# Side-chain swaps in a nanobody against beta-alanine–pyruvate aminotransferase

The target was beta-alanine–pyruvate aminotransferase from Rhodoferax sp.

Target sequence, possibly one domain of the protein: MACAAGIAALDLLEREDGPGRVRALAPFFEQAVHSLNGARHVLDIRNIGLAAGLTIAPLPGEPARRPYEIAMKCWEAGFYVRYGGDTIQLAPPFISEQAEIERLINALGDALQATD

Starting nanobody, numbered sequentially along the chain: QVQLVESGGGLVQAGGSLRLSCAASGRTYRINYMGWFRQAPGKEREFVAAINWKRGGTYYADSVKGRFTISRDNAKNTVYLQMNSLKPEDTAVYYCAALLLIGEDPSDPDSYDYWGQGTQVTVSS

A model of the two together, with the target as the first chain:
């Protein structure tokens, strides 16, 4: 039961400098988060609106360790992601710009690559 | 950030062959497609070939189908374009490009996020 991100910030999305003011942020987020399907440990990616969950391949006997370590690396890089069980969860603010979403996705990707 | 470096261009006689290489570095885990485009003097950049980076599916422009083969070596983060039966009209600067976003058209140059600096291919008659 993932809630769709609201569209309450449409006026703020119009201030985004990307090509075409009609481009919705949620489709960009979907395209970008699914680009992580080639990163280490990623078994599955699900999203709705500006929320996403990534299932992370477990370390044997320690299924929660890897998501924790990935989250810590993101936090050290200045990006908040949630973790629980075998998942990483993203919920960037609805008023995010495309560039901020790209930086978040890159930080998560770098953390995935850097974690054993 | 993905950096792309092409190599393998040169001068070749019509009917000959060349193999282009494109080495990718940086956040290569984000690459969805790698593509080759070309631009002859006074013309717009045109699609040549693309390969799905992860699954290996290939796409070709009609003008090169059957003569050119795109392939990849993921261990080296490198894509290749084998060009056989070259014609003078294949003369162009060839560009390697990387497409990251899911759902974009791999034949559309506007879909690609990163580009190499290009390598010259000249086919003499």
């Amino acid at each position: 039961m993932a809630c769709a991100a609201g569209i309450a910030a449409l006026d703020l999305l119009e201030r985004e400098d990307g090509p075409g003011r009609v481009r919705a942020l949620a489709p960009f987020f979907e395209q970008a988060v699914h680009s992580l399907n080639g990163a280490r440990h990623v078994l599955d990616i699900r999203n709705i609106g500006l929320a996403a969950g990534l299932t992370i391949a477990p370390l044997p006997g320690e299924p929660a360790r890897r998501p924790y370590e990935i989250a810590m690396k993101c936090w050290e890089a200045g990006f908040y992601v949630r973790y629980g069980g075998d998942t990483i969860q993203l919920a960037p603010p609805f008023i995010s710009e495309q560039a901020e979403i790209e930086r978040l996705i890159n930080a998560l990707g770098d953390a995935l690559q850097a974690t054993d | 950030q993905v950096q792309l470096v092409e190599s393998g261009g040169g001068l070749v006689q019509a009917g000959g062959s060349l193999r282009l290489s494109c080495a990718a570095s940086g956040r290569t885990y984000r690459i969805n497609y790698m593509g080759w485009f070309r631009q002859a003097p006074g013309k717009e950049r045109e699609f040549v070939a693309a390969i799905n980076w992860k699954r290996g599916g290939t796409y070709y422009a009609d003008s090169v189908k059957g003569r050119f083969t795109i392939s990849r070596d993921n261990a080296k983060n490198t894509v290749y374009l084998q060009m056989n039966s070259l014609k003078p009209e294949d003369t162009a600067v060839y560009y390697c490009a990387a497409l990251l976003l899911i759902g974009e058209d791999p034949s559309d140059p506007d879909s690609y996020d990163y580009w190499g600096q290009g390598t010259q291919v000249t086919v003499s008659s």

All structures and changes in binding were predicted by computation, and none was checked by experiment.

## CDR3 and CDR1 around target residues 28 to 37

The first variant, L100I/L101A in the binder's CDR3, ranked far lower than the starting design, which remained the incumbent. Binder L101 had rested against target F28, Q31 and A32, while L100 only grazed target S35. The variant could not be placed reliably on the target, so its contacts were unknown. Alanine probably left the nonpolar patch beneath L101 uncovered, although the paired swaps prevented assigning blame to either alone.

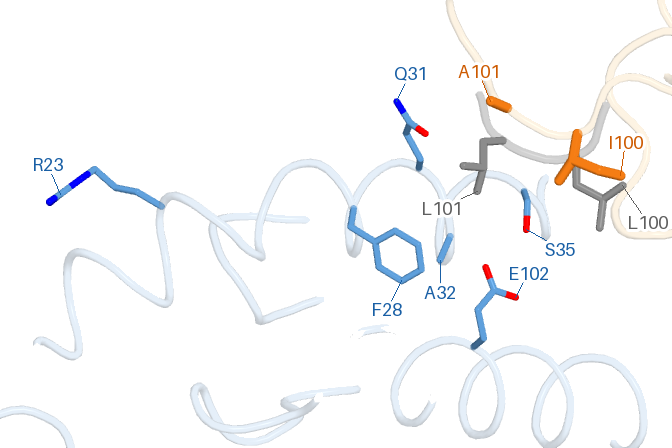
Binder L100I/L101A near target F28, Q31, A32 and S35, with old side chains in gray, new ones in orange and target residues in blue. In every panel, a dashed line is a polar contact in that particular model; the description keeps to bonds found in a majority of the models.

N32Q, in CDR1, was predicted to strengthen binding. The binder's asparagine had made no lasting contact, whereas glutamine formed hydrogen bonds with target N37 and the backbone of target S35. Glutamine carries the same amide on a chain longer by one methylene, which apparently brought it within reach of these partners. This variant became the incumbent.

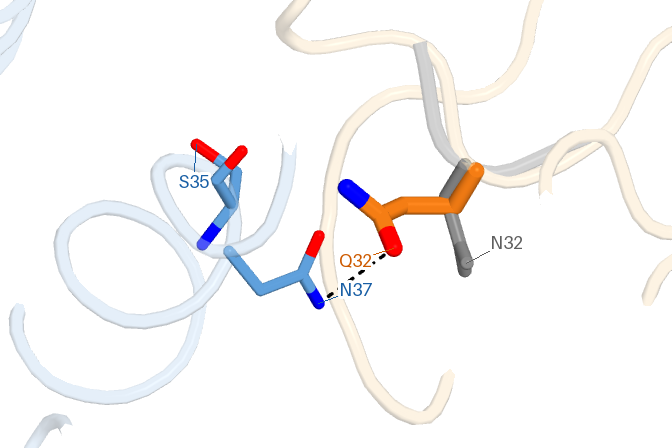
Binder N32Q beside target S35 and N37.

Adding I102F in CDR3 gave a variant that ranked higher than the incumbent. Binder I102 had leaned on target H34 and made a backbone hydrogen bond to target Q31. Phenylalanine kept these contacts, lay against Q31 as well, and added a hydrogen bond between its own backbone and that of Q31. Elsewhere, binder Y29 gained a hydrogen bond to the backbone of target N106. The broad ring may have seated the loop more snugly on the helix, and I102F was carried forward with N32Q.

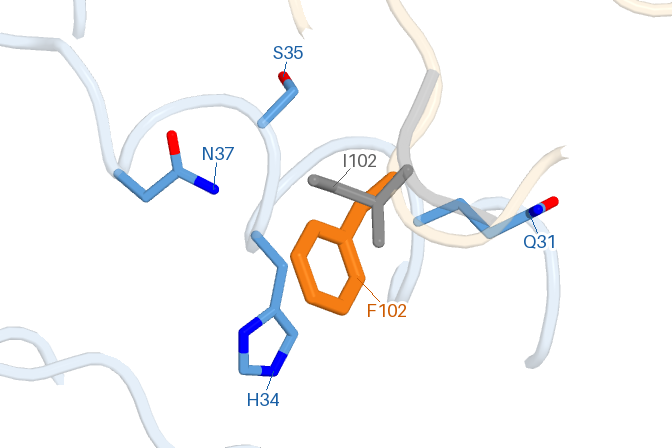
Binder I102F with target Q31, H34, S35 and N37.

The CDR1 swap Q32H was predicted to diminish binding sharply. Binder Q32 had touched target S35 and hydrogen-bonded to its backbone and to target N37, but histidine held no persistent contact. Histidine can also donate and accept hydrogen bonds, yet its rigid ring presumably could not put those atoms where the flexible glutamine had. Q32 stayed.

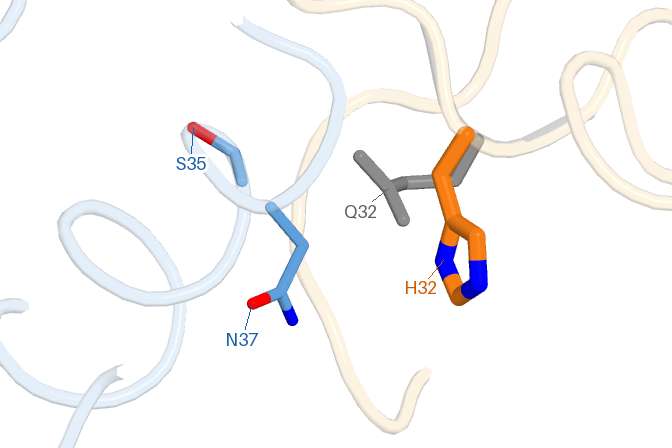
Binder Q32H next to target S35 and N37.

## CDR1 between target S35 and E102

With R30L, the nanobody ranked far lower than the incumbent. Binder R30 had linked two helical stretches of the target, with a hydrogen bond to S35 on one, and a hydrogen bond to N106 and a salt bridge to E102 on the other. A leucine side chain can make none of these interactions, and modelling found no dependable binding arrangement for the variant. It was discarded.

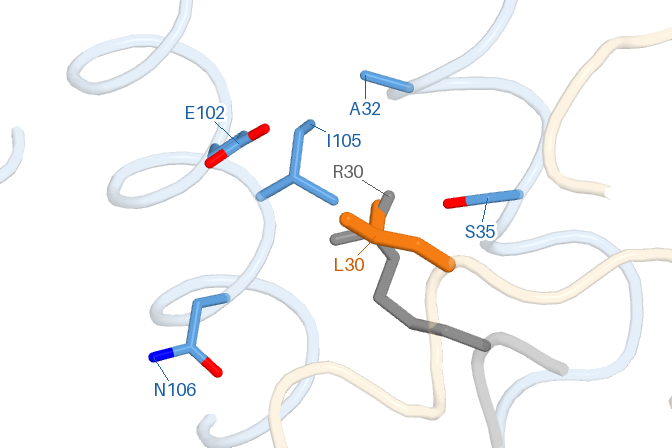
Binder R30L among target S35, E102, I105 and N106.

R30T, at the same binder position, was predicted to be severely damaging. In place of arginine's links to target S35, E102 and N106, there was no trustworthy complex to inspect. Threonine has a hydroxyl but is short and uncharged, which suggested that polarity alone could not satisfy this site. The incumbent kept its arginine.

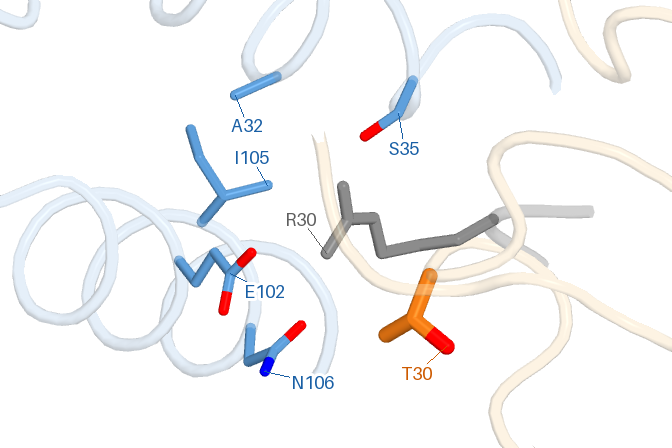
Binder R30T among target S35, E102, I105 and N106.

## CDR3 near target R21, R23 and Q31

The CDR3 pair F102S/S111G was predicted to weaken binding. Serine at binder position 102 preserved the backbone hydrogen bonding to target Q31 and still touched target Q31 and H34. Glycine gave up the faint contact between binder S111 and target R21, and binder Y29 lost its bond to the backbone of target N106. These modest changes explained the result only in part. Serine may have buried less surface than phenylalanine, or glycine may have loosened the loop. Neither swap was kept.

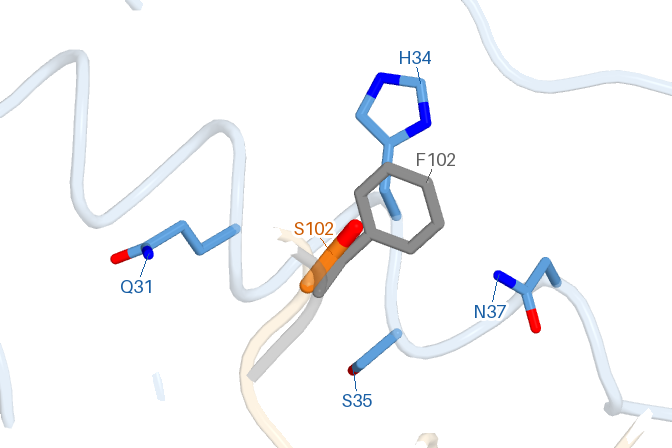
Binder F102S with target Q31, H34, S35 and N37.

L100I/E104R, also in CDR3, was predicted to boost binding. Binder position 100 skimmed target S35 both before and after. In the incumbent, binder E104 had formed salt bridges with target R21 and R23 and a hydrogen bond with target Q31. Arginine surrendered the salt bridges, kept a hydrogen bond to Q31 and also lay against that residue, while binder F102 lost part of its backbone hydrogen bonding there.

The contacts did not readily account for the gain. Salt bridges exposed to water often contribute little, so closer contact with target Q31 may have outweighed them, or isoleucine may have shaped the loop favorably. Both swaps entered the new incumbent, with the credit unresolved. The presence of L100I in a higher-ranked design also made L101A the likelier cause of the first variant's fall.

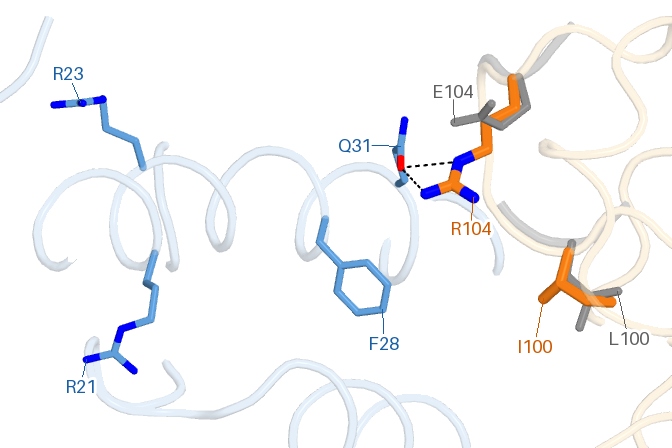
Binder L100I/E104R near target R21, R23, F28 and Q31.

## The binder's loops facing target H34, G38 and residues 102 to 110

The variant R30K/F102I ranked far below this incumbent. Binder R30 had engaged target S35, E102 and N106, and binder F102 had covered target Q31 and H34, but the variant had no well-defined position on the target. Isoleucine at 102 had been compatible with a modelled complex in the starting design, so suspicion fell on the lysine, though this pair could not establish it. Both swaps were dropped.

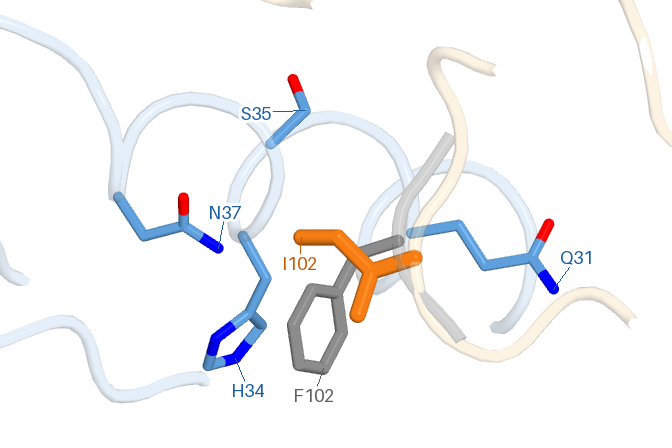
Binder F102I near target Q31 and H34, with the variant superimposed on the earlier design's pose.

R27Q/F102L was predicted to weaken binding greatly. Binder R27, in CDR1, had lain against target N106 and formed a salt bridge with target D110. Glutamine removed the charge needed for that bridge, while leucine replaced the binder's flat ring beside target Q31 and H34. Either loss could have mattered, and no reliable complex emerged to help distinguish them. The incumbent stood.

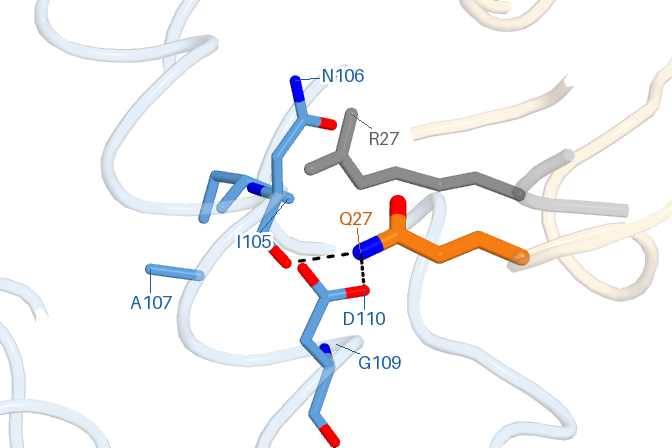
Binder R27Q beside target N106, G109 and D110.

On its own, R30K ranked far lower than the incumbent. Lysine retained the positive charge that suits target E102, yet the variant could not be positioned with any certainty. Arginine's flat guanidinium group reaches farther and donates hydrogen bonds across a wider span, which probably let it engage target S35 and N106 along with E102. This seemingly conservative swap was thus enough for a large predicted loss without F102I, and R30 was retained.

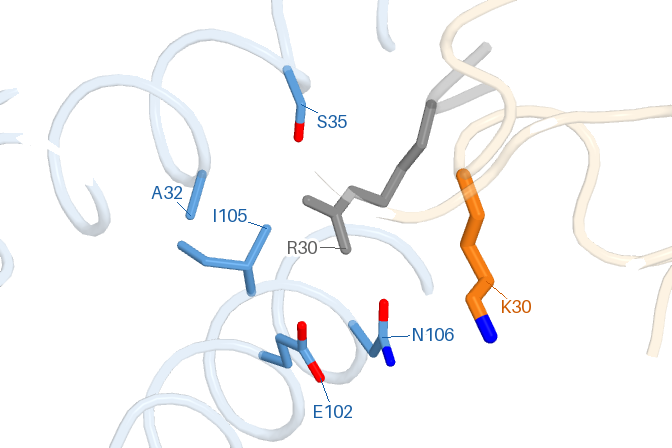
Binder R30K among target S35, E102, I105 and N106.

Combining R27N in CDR1 with K54N in CDR2 was predicted to be highly damaging. In the incumbent, binder R27 had contacted target N106 and D110, and binder K54 had rested on target G38. The variant yielded no credible binding geometry and was set aside. Each swap replaced a long, positive side chain with a short, neutral one. Losing the salt bridge to D110 was a plausible cause shared with R27Q/F102L, but neither variant isolated it.

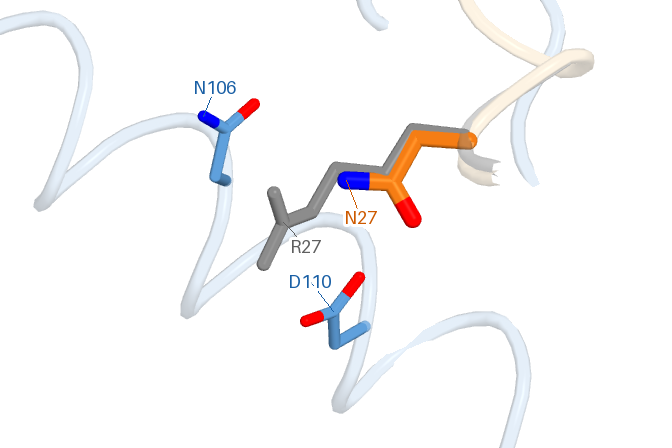
Binder R27N near target N106 and D110, with the variant overlaid on the earlier design's pose.

R30V/L101V fell far below the incumbent in rank. Valine could not supply the polar links from binder R30 to target S35, E102 and N106, and it offered less reach than binder L101 toward target F28, Q31 and A32. The new contacts could not be modelled dependably, and the pair was rejected. Because single swaps of R30 had already caused large predicted losses, this result said little about valine at 101.

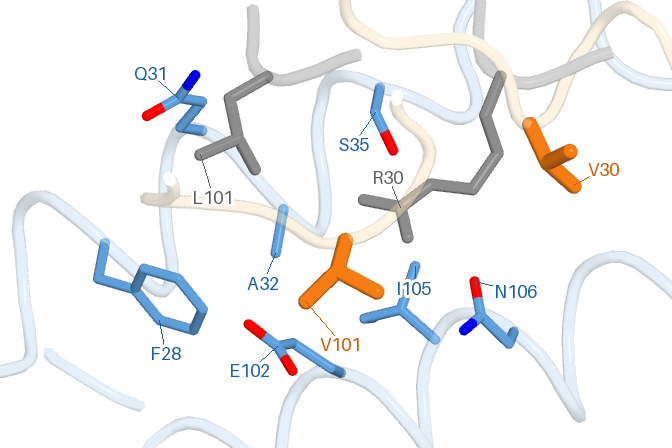
Binder R30V/L101V with target F28, Q31, A32, S35, E102 and N106.

The single CDR2 swap K54L was predicted to diminish binding steeply. Binder K54 had simply lain against target G38, with no salt bridge, yet the leucine variant found no convincing placement. That light contact did not explain so large an effect. Lysine's charge or its slender, flexible chain may have mattered, and it stayed in the incumbent.

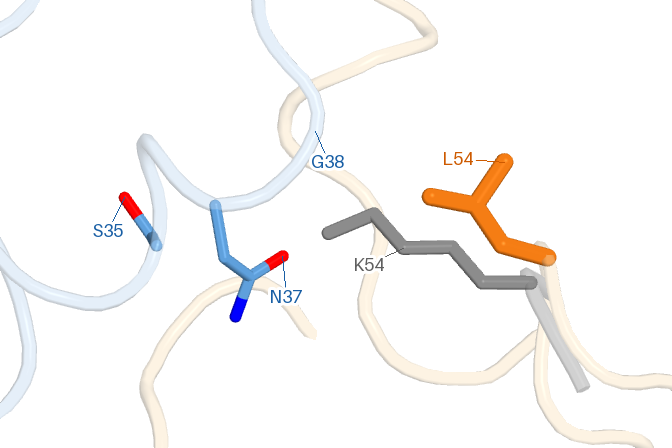
Binder K54L near target S35, N37 and G38, with the variant superimposed on the earlier design's pose.

## Polar contacts at target Q31, S35 and N37

R104M in CDR3 was predicted to be tolerated, ranking about level with the incumbent. Binder R104 had hydrogen-bonded to target Q31 and lain against it, whereas methionine only brushed it. Those arginine contacts therefore seemed to contribute little. The earlier gain from L100I/E104R may instead have come from removing the glutamate or from adding the isoleucine. The incumbent was unchanged.

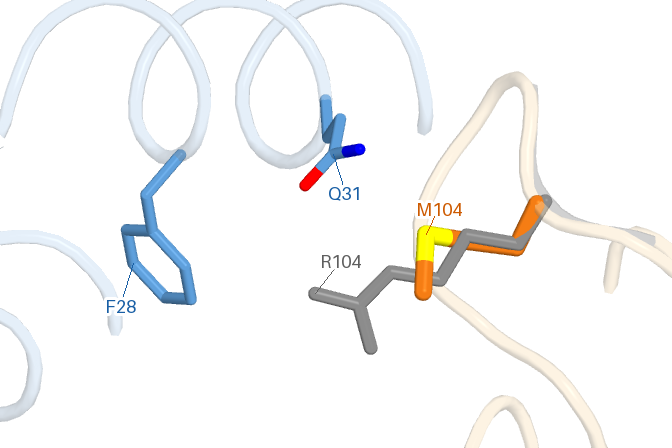
Binder R104M beside target F28 and Q31.

Q32N, which restored the starting residue in CDR1, ranked far lower. The hydrogen bonds from binder Q32 to target N37 and the backbone of target S35 disappeared, leaving asparagine without a stable partner. Binder R104 also ceased to rest against target Q31. This mirrored the effect of N32Q in a different background and supported the inference that the amide needed glutamine's reach. Q32 was kept.

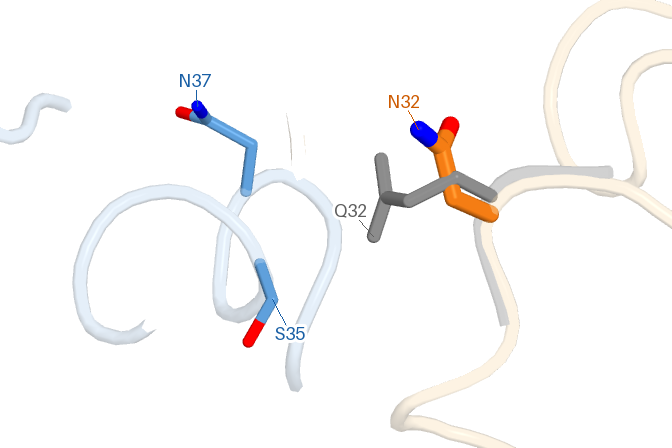
Binder Q32N next to target S35 and N37.

R30I was predicted to weaken binding severely. Isoleucine had no means of replacing the binder's hydrogen bonds to target S35 and N106 or its salt bridge to target E102, and the variant's placement was uncertain. Like leucine, threonine and lysine before it, it apparently lacked arginine's combination of length, charge and hydrogen-bond geometry. It was not adopted.

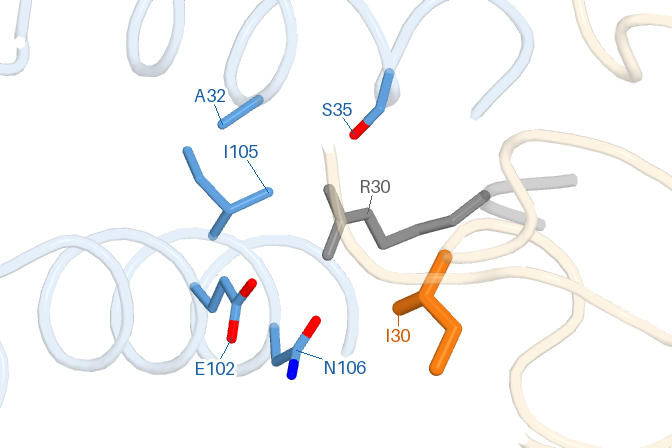
Binder R30I among target S35, E102, I105 and N106.

## The interface as a whole

The best design overall carried N32Q/L100I/I102F/E104R. It ranked far higher than the starting nanobody, and its interface was predicted with confidence.

Final sequence: QVQLVESGGGLVQAGGSLRLSCAASGRTYRIQYMGWFRQAPGKEREFVAAINWKRGGTYYADSVKGRFTISRDNAKNTVYLQMNSLKPEDTAVYYCAALILFGRDPSDPDSYDYWGQGTQVTVSS

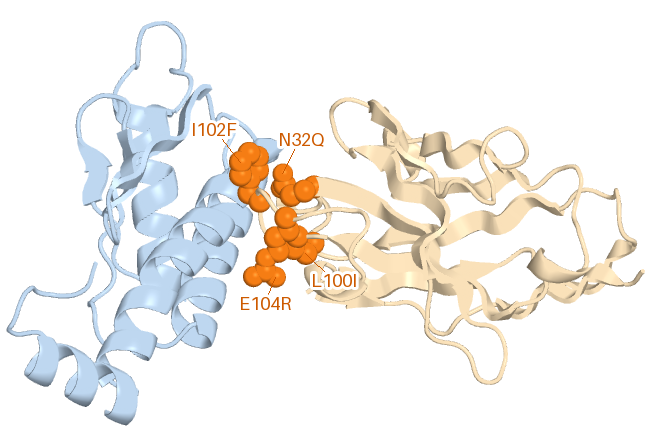
The whole final complex, with the target in pale blue, the binder in pale orange and the side chains that differ from the start as orange spheres.

Against this target, the predictions favored precise polar contacts from CDR1. The clearest preferences were arginine at binder position 30, spanning target S35, E102 and N106, and glutamine at binder position 32, reaching target S35 and N37. Binder Y29 was never swapped, but it lay against target L36, A39, G109 and Q113 and hydrogen-bonded to target N106 and D110. Arginine at binder position 27 appeared to suit target D110, though the evidence came only from paired swaps. In CDR2, lysine at 54 was strongly favored over leucine beside target G38.

In CDR3, the predictions favored sizeable nonpolar side chains: phenylalanine at 102 against target Q31 and H34 and, less certainly, leucine at 101 against target F28, Q31 and A32. Binder position 104 accepted arginine or methionine, and the separate value of isoleucine at 100 remained unknown. The models argued against replacing binder R30, even with lysine, and against shortening Q32 or exchanging it for histidine. More tentatively, they disfavored removing the charge at binder position 27 or shrinking the side chains at 101 and 102.